Q: The target is MazG nucleotide pyrophosphohydrolase: MSRVSEFNDEYGLELDPERRMLDLESETGELAKELLEASDYGTREVETTPELVAEFGDVYYALLSLAAECGIDPEGSLEASLAKYRERLDASGSAGSS

The starting minibinder is: MSELKEMMKNFDYEKVVKFVSDNSEDLHNLMFGGKSNLDVSKMSPEERRIFLFVQAVMGELVKQNKDEMLEIMRNNDLEKFIKMLLEMLKSLQ

Co-folded model of the target and the binder:
């Protein structure tokens, strides 16, 4: 059981996958807001503000909560995606590009 | 809400509304799990900032209207989603 799943169980925060997805969308919107503020609306390089870090944590929690409700292993899913991306990159140019 | 209103001052309202109207189906699909054809690599820097702001507004729309957004998701109701999004943008003017 993941740390997020244990936290949600302990505090009675279970929620169906559709509502978890809506929470993720809400938190992603907040992250977008914090990026705009951290870059002064694109006029400067993004600065890592405390607000940006905090909102990243909220997005990560929302994503992991969705994974728990769907029975997805986040680390295994990430590893599968990275393997897929590596194959694509190897096929597209790795054989002759050095 | 008052934070998004302040942020809106950094954007041209008519350009934001045009972006939403021009990309309505893609924005709906991005939010509710369809195939979106939005390609950030083809956007101007200004369009990228507008897109990021629209994402912030969509997040707020969901936060304030979770039951309606769940209904929109389940019914794939593009027209209602875009109407609510444009109404929220108007309220930020």
């Amino acid at each position: 059981m993941s740390r997020v799943s244990e936290f949600n169980d302990e505090y009675g925060l279970e929620l169906d996958p559709e509502r978890r997805m809506l929470d993720l969308e809400s938190e992603t919107g907040e992250l977008a807001k914090e990026l705009l503020e951290a870059s002064d609306y694109g006029t400067r390089e993004v600065e890592t503000t405390p607000e940006l870090v905090a909102e990243f944590g909220d997005v990560y929690y929302a994503l992991l909560s969705l994974a728990a409700e769907c029975g997805i292993d986040p680390e295994g899913s990430l590893e599968a995606s990275l393997a897929k991306y590596r194959e694509r990159l190897d096929a597209s140019g790795s054989a002759g590009s050095s | 809400m008052s934070e998004l209103k302040e942020m809106m001052k950094n954007f041209d309202y008519e350009k934001v509304v045009k972006f939403v109207s021009d990309n309505s189906e893609d924005l709906h699909n991005l939010m509710f799990g369809g195939k979106s054809n939005l390609d950030v690599s083809k956007m101007s820097p200004e369009e990228r900032r507008i897109f990021l702001f629209v994402q912030a507004v969509m997040g707020e729309l969901v936060k304030q209207n979770k039951d309606e957004m769940l209904e929109i998701m389940r019914n794939n109701d593009l027209e209602k989603f875009i109407k609510m999004l444009l109404e929220m943008l108007k309220s930020l003017q």

A: All structures and binding effects here are computed, not measured, and may be mistaken.

Q: Consider the binder mutations L52M and M73A. Do they raise, lower or preserve binding?

A: They lower predicted binding, so the starting design remains the running best. L52 rests against target A32 and L36, and M73 against target E18 and L22. The mutant cannot be placed reliably, so its contacts are unknown, though alanine probably leaves a gap where methionine was.

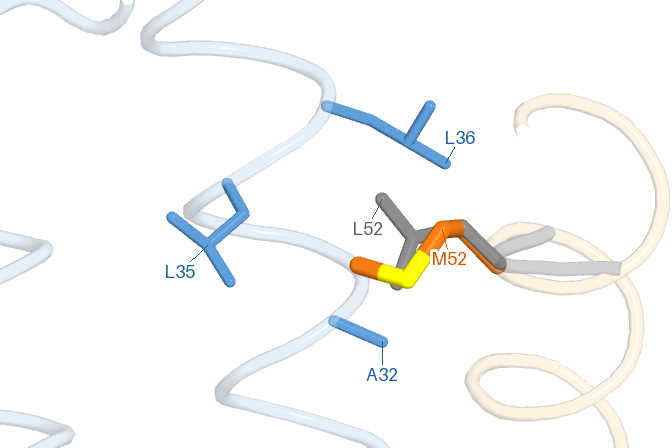
Binder L52M beside target A32, L35 and L36, with the old side chain gray, the new one orange and target residues blue. Dashes in these pictures mark polar contacts in a single prediction; some don't hold up in repeat predictions, and the text doesn't count them.

Q: If the binder carried N10F, A56P and M73Y, would binding get stronger?

A: No, it is predicted to weaken, and the mutations are dropped. The original residues touch target Y41, K33 and the E18/L22 patch, respectively, but the mutant's position is uncertain. Proline is a plausible culprit, since it would disrupt backbone hydrogen bonding in the binder's third helix.

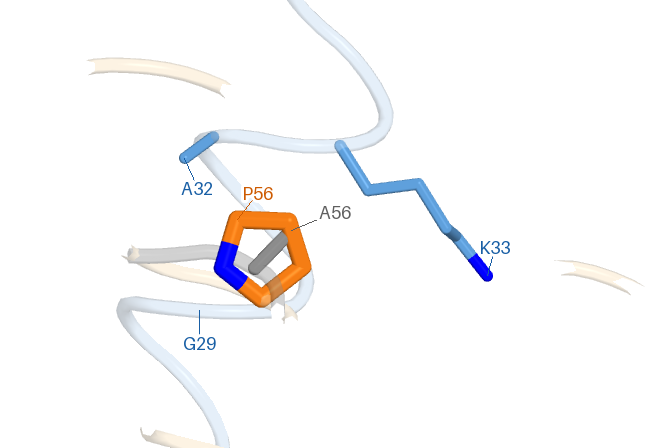
Binder A56P near target G29, A32 and K33.

Q: Should I prioritize N10H with A56V?

A: Yes, predicted binding rises, and this becomes the running best. H10 keeps the contact with target Y41, while V56 reaches target A32 as well as K33. Binder R49 also replaces F53 against target L36. Valine's extra methyl groups may fill space that alanine leaves empty, though either mutation could contribute.

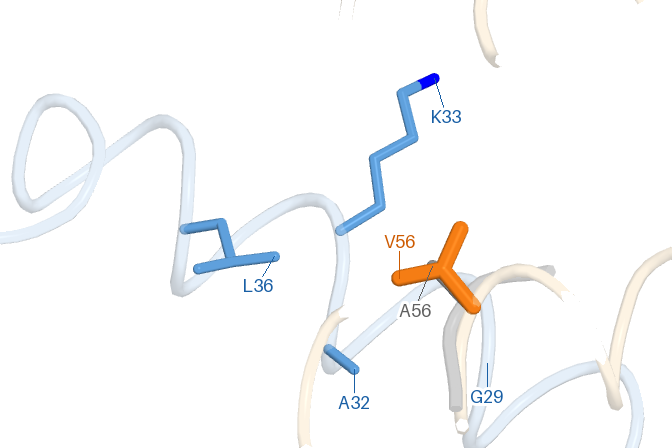
Binder A56V with target G29, A32, K33 and L36.

Q: Do Q55H, K66E and M69L do anything to binding?

A: Yes, they strengthen it in the prediction, and all three carry forward. Position 66 trades a salt bridge with target D23 for one with R19. L69 settles against target L22, which methionine only grazes, while H55 makes just light contact. Binder F32, V62 and K63 gain contacts with target L22, S26 and E30, respectively, so the benefit may be spread widely.

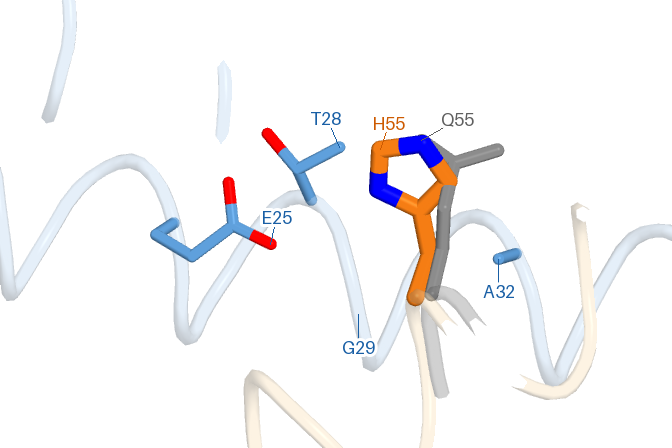
Binder Q55H near target E25, T28, G29 and A32.

Q: Do L52F and R74M impair binding?

A: Yes, predicted binding is badly impaired, and the running best stands. Uncharged M74 loses arginine's salt bridge with target E18. F52 shifts from target A32 and L36 to L35 and L36, perhaps because the ring needs more room. The contacts of binder R49 with target L36 and binder L70 with target L22 also disappear.

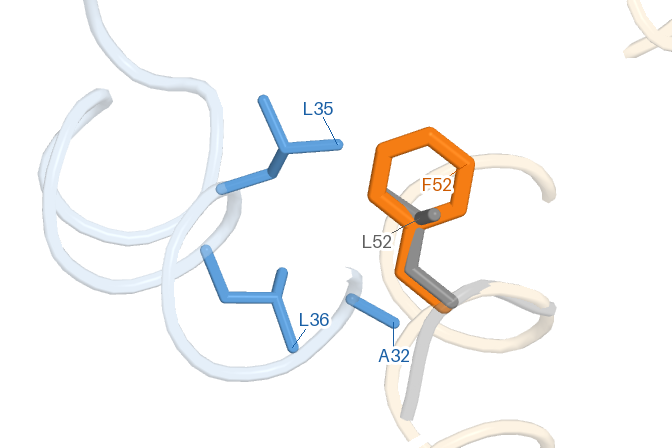
Binder L52F beside target A32, L35 and L36.

Q: Consider E66K with R74K. Which way does binding move?

A: Down, by the prediction, so neither is kept. K66 pairs with target D23 again, but both binder 66 and D67 lose their salt bridges with target R19. K74 stays positive yet fails to hold target E18, possibly because lysine lacks arginine's reach and broad charged tip.

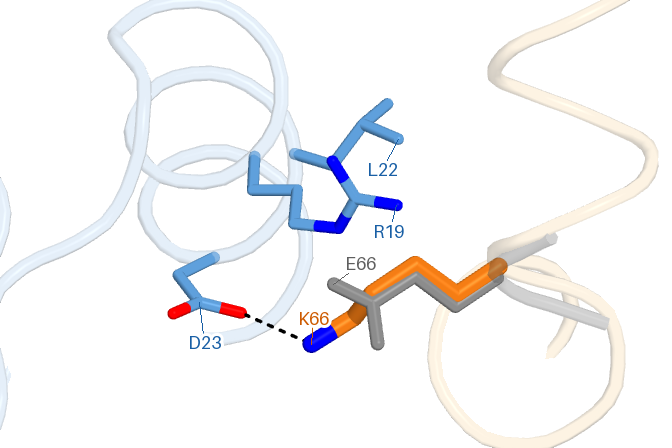
Binder E66K with target R19, L22 and D23.

Q: Would L30I and M73R make binding stronger?

A: Yes, it is predicted to strengthen, giving a new running best. R73 gives up methionine's contact with target L22 and takes over the salt bridge with target E18 from binder R74. I30, like leucine, only brushes target M21 and E25. Binder M31 replaces L69 against target L22, and H55 settles onto target T28. With contacts both gained and lost, the source of the improvement is unclear.

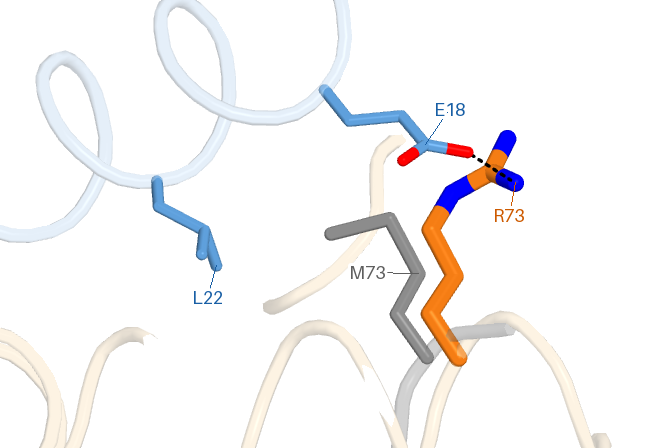
Binder M73R beside target E18 and L22.

Q: Should I prioritize H10M, L52F and V56E?

A: No, predicted binding falls sharply, so they are set aside. The old residues cover target Y41, L36, A32 and K33, and no dependable arrangement emerges for the mutant. Glutamate might seem a partner for target K33, but it could end up burying a charge where valine fits snugly. F52 may add crowding.

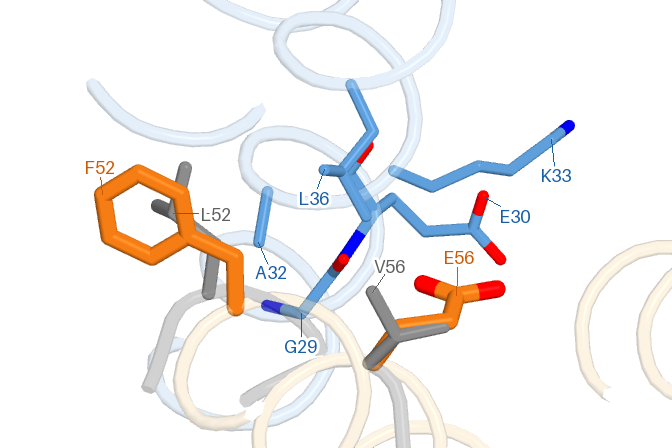
Binder V56E and L52F with target G29, E30, A32, K33 and L36.

Q: Do M7R, G33V and M58A affect binding at all?

A: Yes, they greatly weaken modelled binding and are discarded. The new contacts are uncertain. M7 lies against target K33 and Y41, where arginine could be repelled by the lysine. Alanine may be too short to replace M58 against target E25, and valine could strain the binder loop at G33, near target M21.

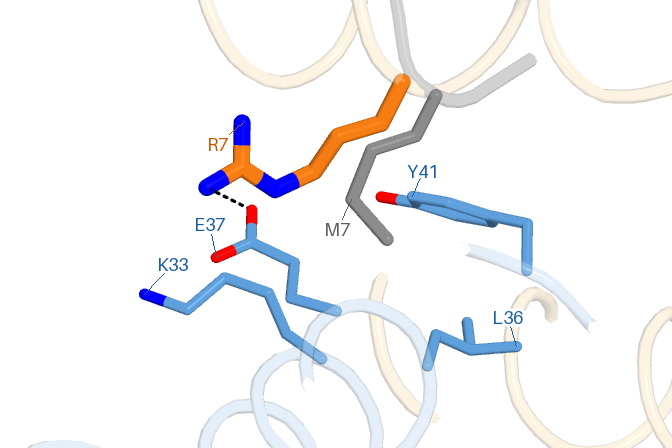
Binder M7R near target K33, L36, E37 and Y41.

Q: Do F11V and K63H impair binding?

A: Yes, in the prediction they do, and the running best is unchanged. F11 lies against target L36 and Y41, whereas the smaller valine only skims Y41. H63, shorter than lysine and mostly uncharged, loses the salt bridge with target E30. Either loss could matter.

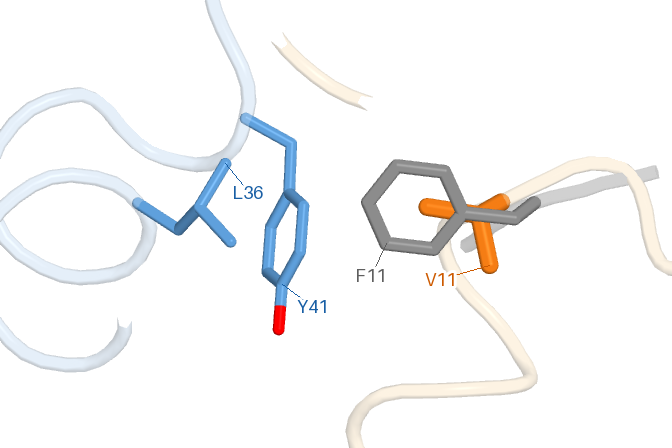
Binder F11V beside target L36 and Y41.

Q: Consider H10G with E66L. Is binding raised, lowered or preserved?

A: It is predicted to drop steeply, so both are left behind. The complex is too uncertain to read. Still, glycine has no side chain to lay against target Y41 and tends to loosen helices, while leucine cannot replace E66's salt bridge with target R19.

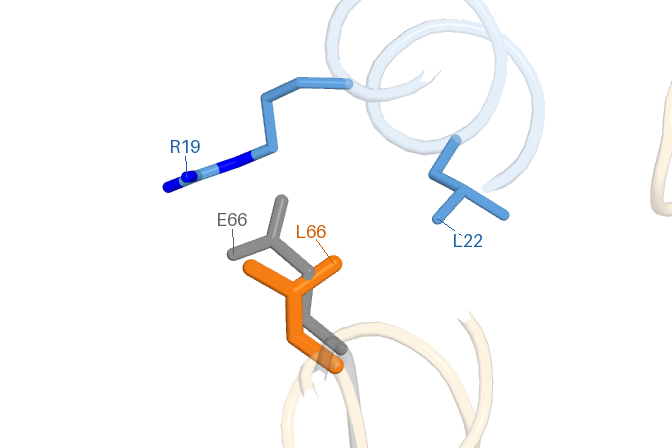
Binder E66L near target R19 and L22.

Q: If the binder carried D67L and L70E, would it bind more strongly?

A: No, it is expected to bind more weakly, and the running best stays. The salt bridge with target R19 moves from binder 67 to 70, but E70 loses leucine's contacts with target E18 and L22, and L67 finds no stable partner. Relocating the charge apparently does not repay the lost hydrophobic cover.

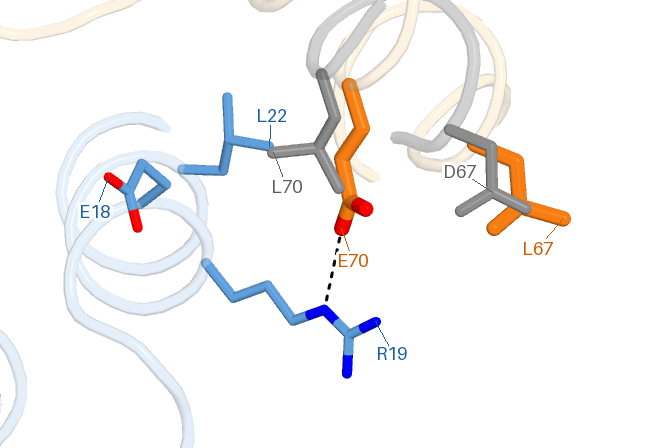
Binder L70E and D67L with target E18, R19 and L22.

Q: Should I prioritize F11V, M31F and G33N?

A: No, predicted binding falls a long way, and none is retained. No trustworthy model of the complex results. V11 probably again leaves target L36 uncovered, a rigid ring may fit poorly where binder M31 meets target L22 and E25, and N33 could disturb the binder's loop.

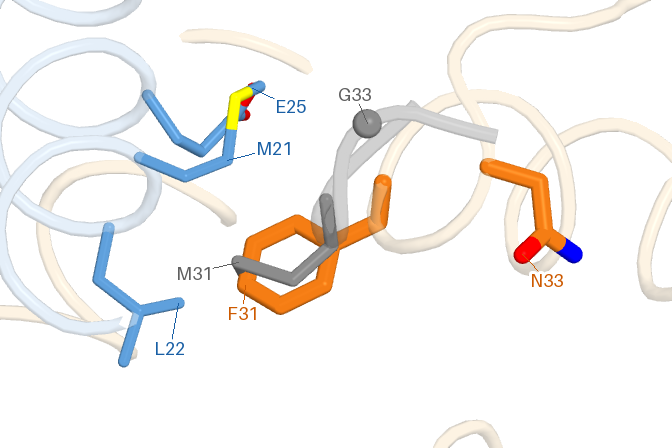
Binder M31F and G33N near target M21, L22 and E25.

Q: Do R49V and G59N do anything to binding?

A: Yes, they weaken predicted binding severely and are dropped. V49 still touches target L36 and Y41, but loses G42 and the hydrogen bond to Y41's backbone. N59 adds hydrogen bonds to target S26 and E30 and presses against G29, where glycine hardly makes contact. More contact need not help, since asparagine may wedge the helices apart.

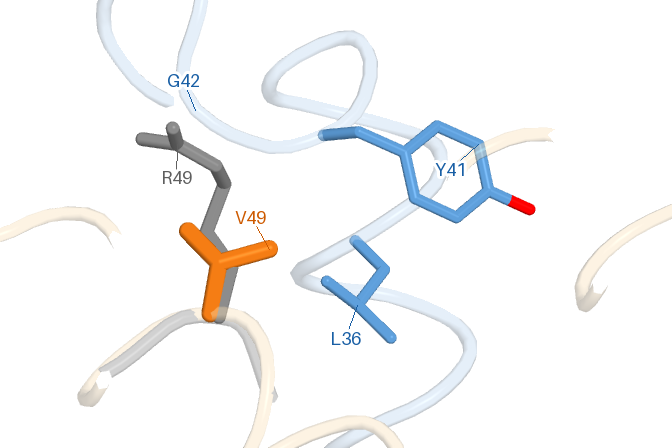
Binder R49V beside target L36, Y41 and G42.

Q: Do H55Q and R73M impair binding?

A: No, predicted binding is about the same, and the running best stays. Q55 loses histidine's hydrogen bond to target E25 and its close contact with T28. M73 returns to target L22, as does binder L69, and binder R74 resumes the salt bridge with target E18. Either arginine position seems able to serve that glutamate.

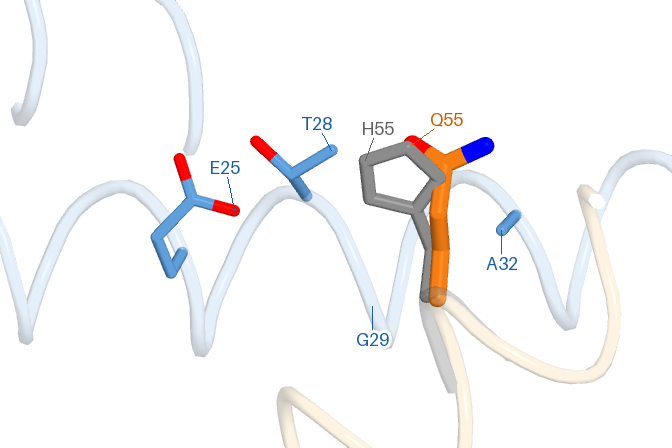
Binder H55Q with target E25, T28, G29 and A32.

Q: Consider H10W with R49M. What happens to binding?

A: It is roughly preserved in the prediction, so the running best is not replaced. W10 still meets target Y41. M49 loses the backbone hydrogen bond but, unlike valine, keeps contact with target L36, Y41 and G42. That suggests length matters more than charge here.

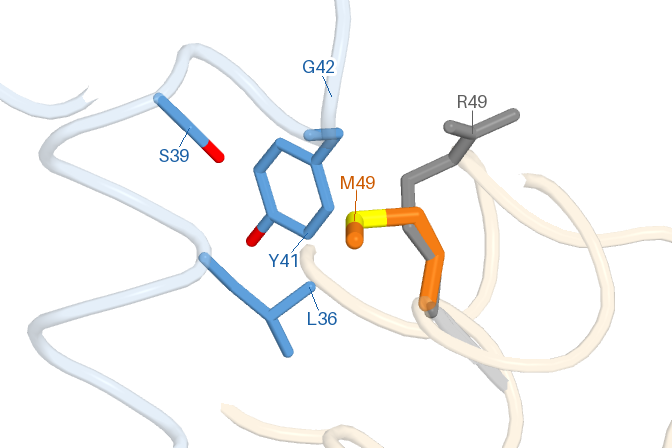
Binder R49M near target L36, S39, Y41 and G42.

Q: Would H10W with F11L strengthen binding?

A: No, it is predicted to weaken greatly, and the pair is discarded. W10 keeps its contact with target Y41, but L11 loses phenylalanine's hold on both L36 and Y41. Since W10 is tolerated alongside M49, F11L is the likelier cause.

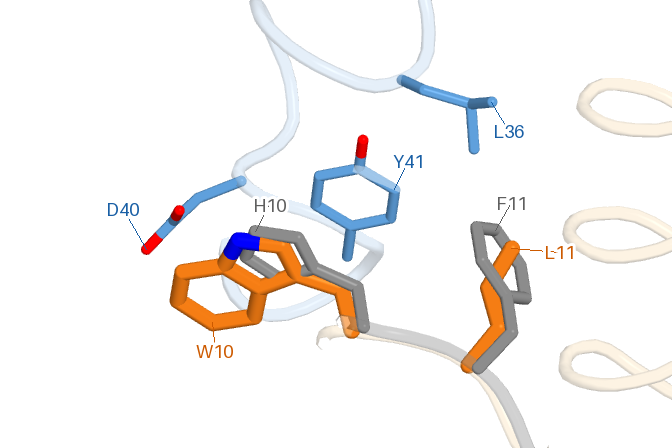
Binder H10W and F11L with target L36, D40 and Y41.

Q: Should I prioritize E3R and F11Q?

A: No, predicted binding falls heavily, so neither is kept. E3 forms a salt bridge with target K33, whereas R3 sets one positive charge beside another. Polar Q11 loses target L36 and only grazes Y41.

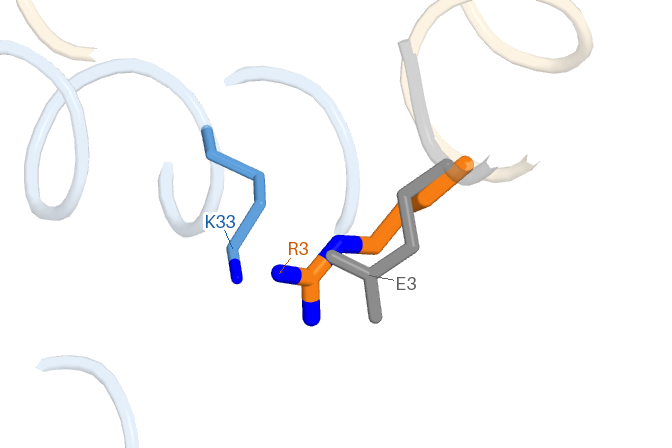
Binder E3R beside target K33.

Q: Which design is best overall?

A: The one from round seven, carrying N10H, L30I, Q55H, A56V, K66E, M69L and M73R. It is predicted to bind far better than the start, with a confidently modelled interface.

Its sequence is: MSELKEMMKHFDYEKVVKFVSDNSEDLHNIMFGGKSNLDVSKMSPEERRIFLFVHVVMGELVKQNEDELLEIRRNNDLEKFIKMLLEMLKSLQ

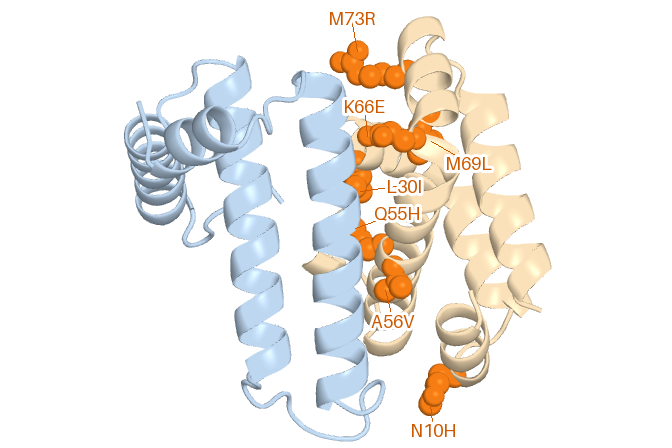
The final complex, with the target pale blue, the binder pale orange and side chains that differ from the start as orange spheres.

Q: What does this target want from a binder?

A: The predictions favor hydrophobic cover over two patches, though mutations come in groups and individual roles are inferred. Around target A32, K33, L36 and Y41, they favor binder F11, M7, L52 and a compact V56, with histidine or tryptophan at 10 and a long side chain at 49. Around target L22, they favor binder M31, F32, V62 and L70.

They also favor matched charges: binder E3 for target K33, K63 for target E30, E66 and D67 for target R19, and arginine at 73 or 74 for target E18.

On the binder, they argue against shrinking F11 or R49 to a short side chain, placing phenylalanine at 52 or proline at 56, adding charge at 56 or 70, and putting arginine near target K33.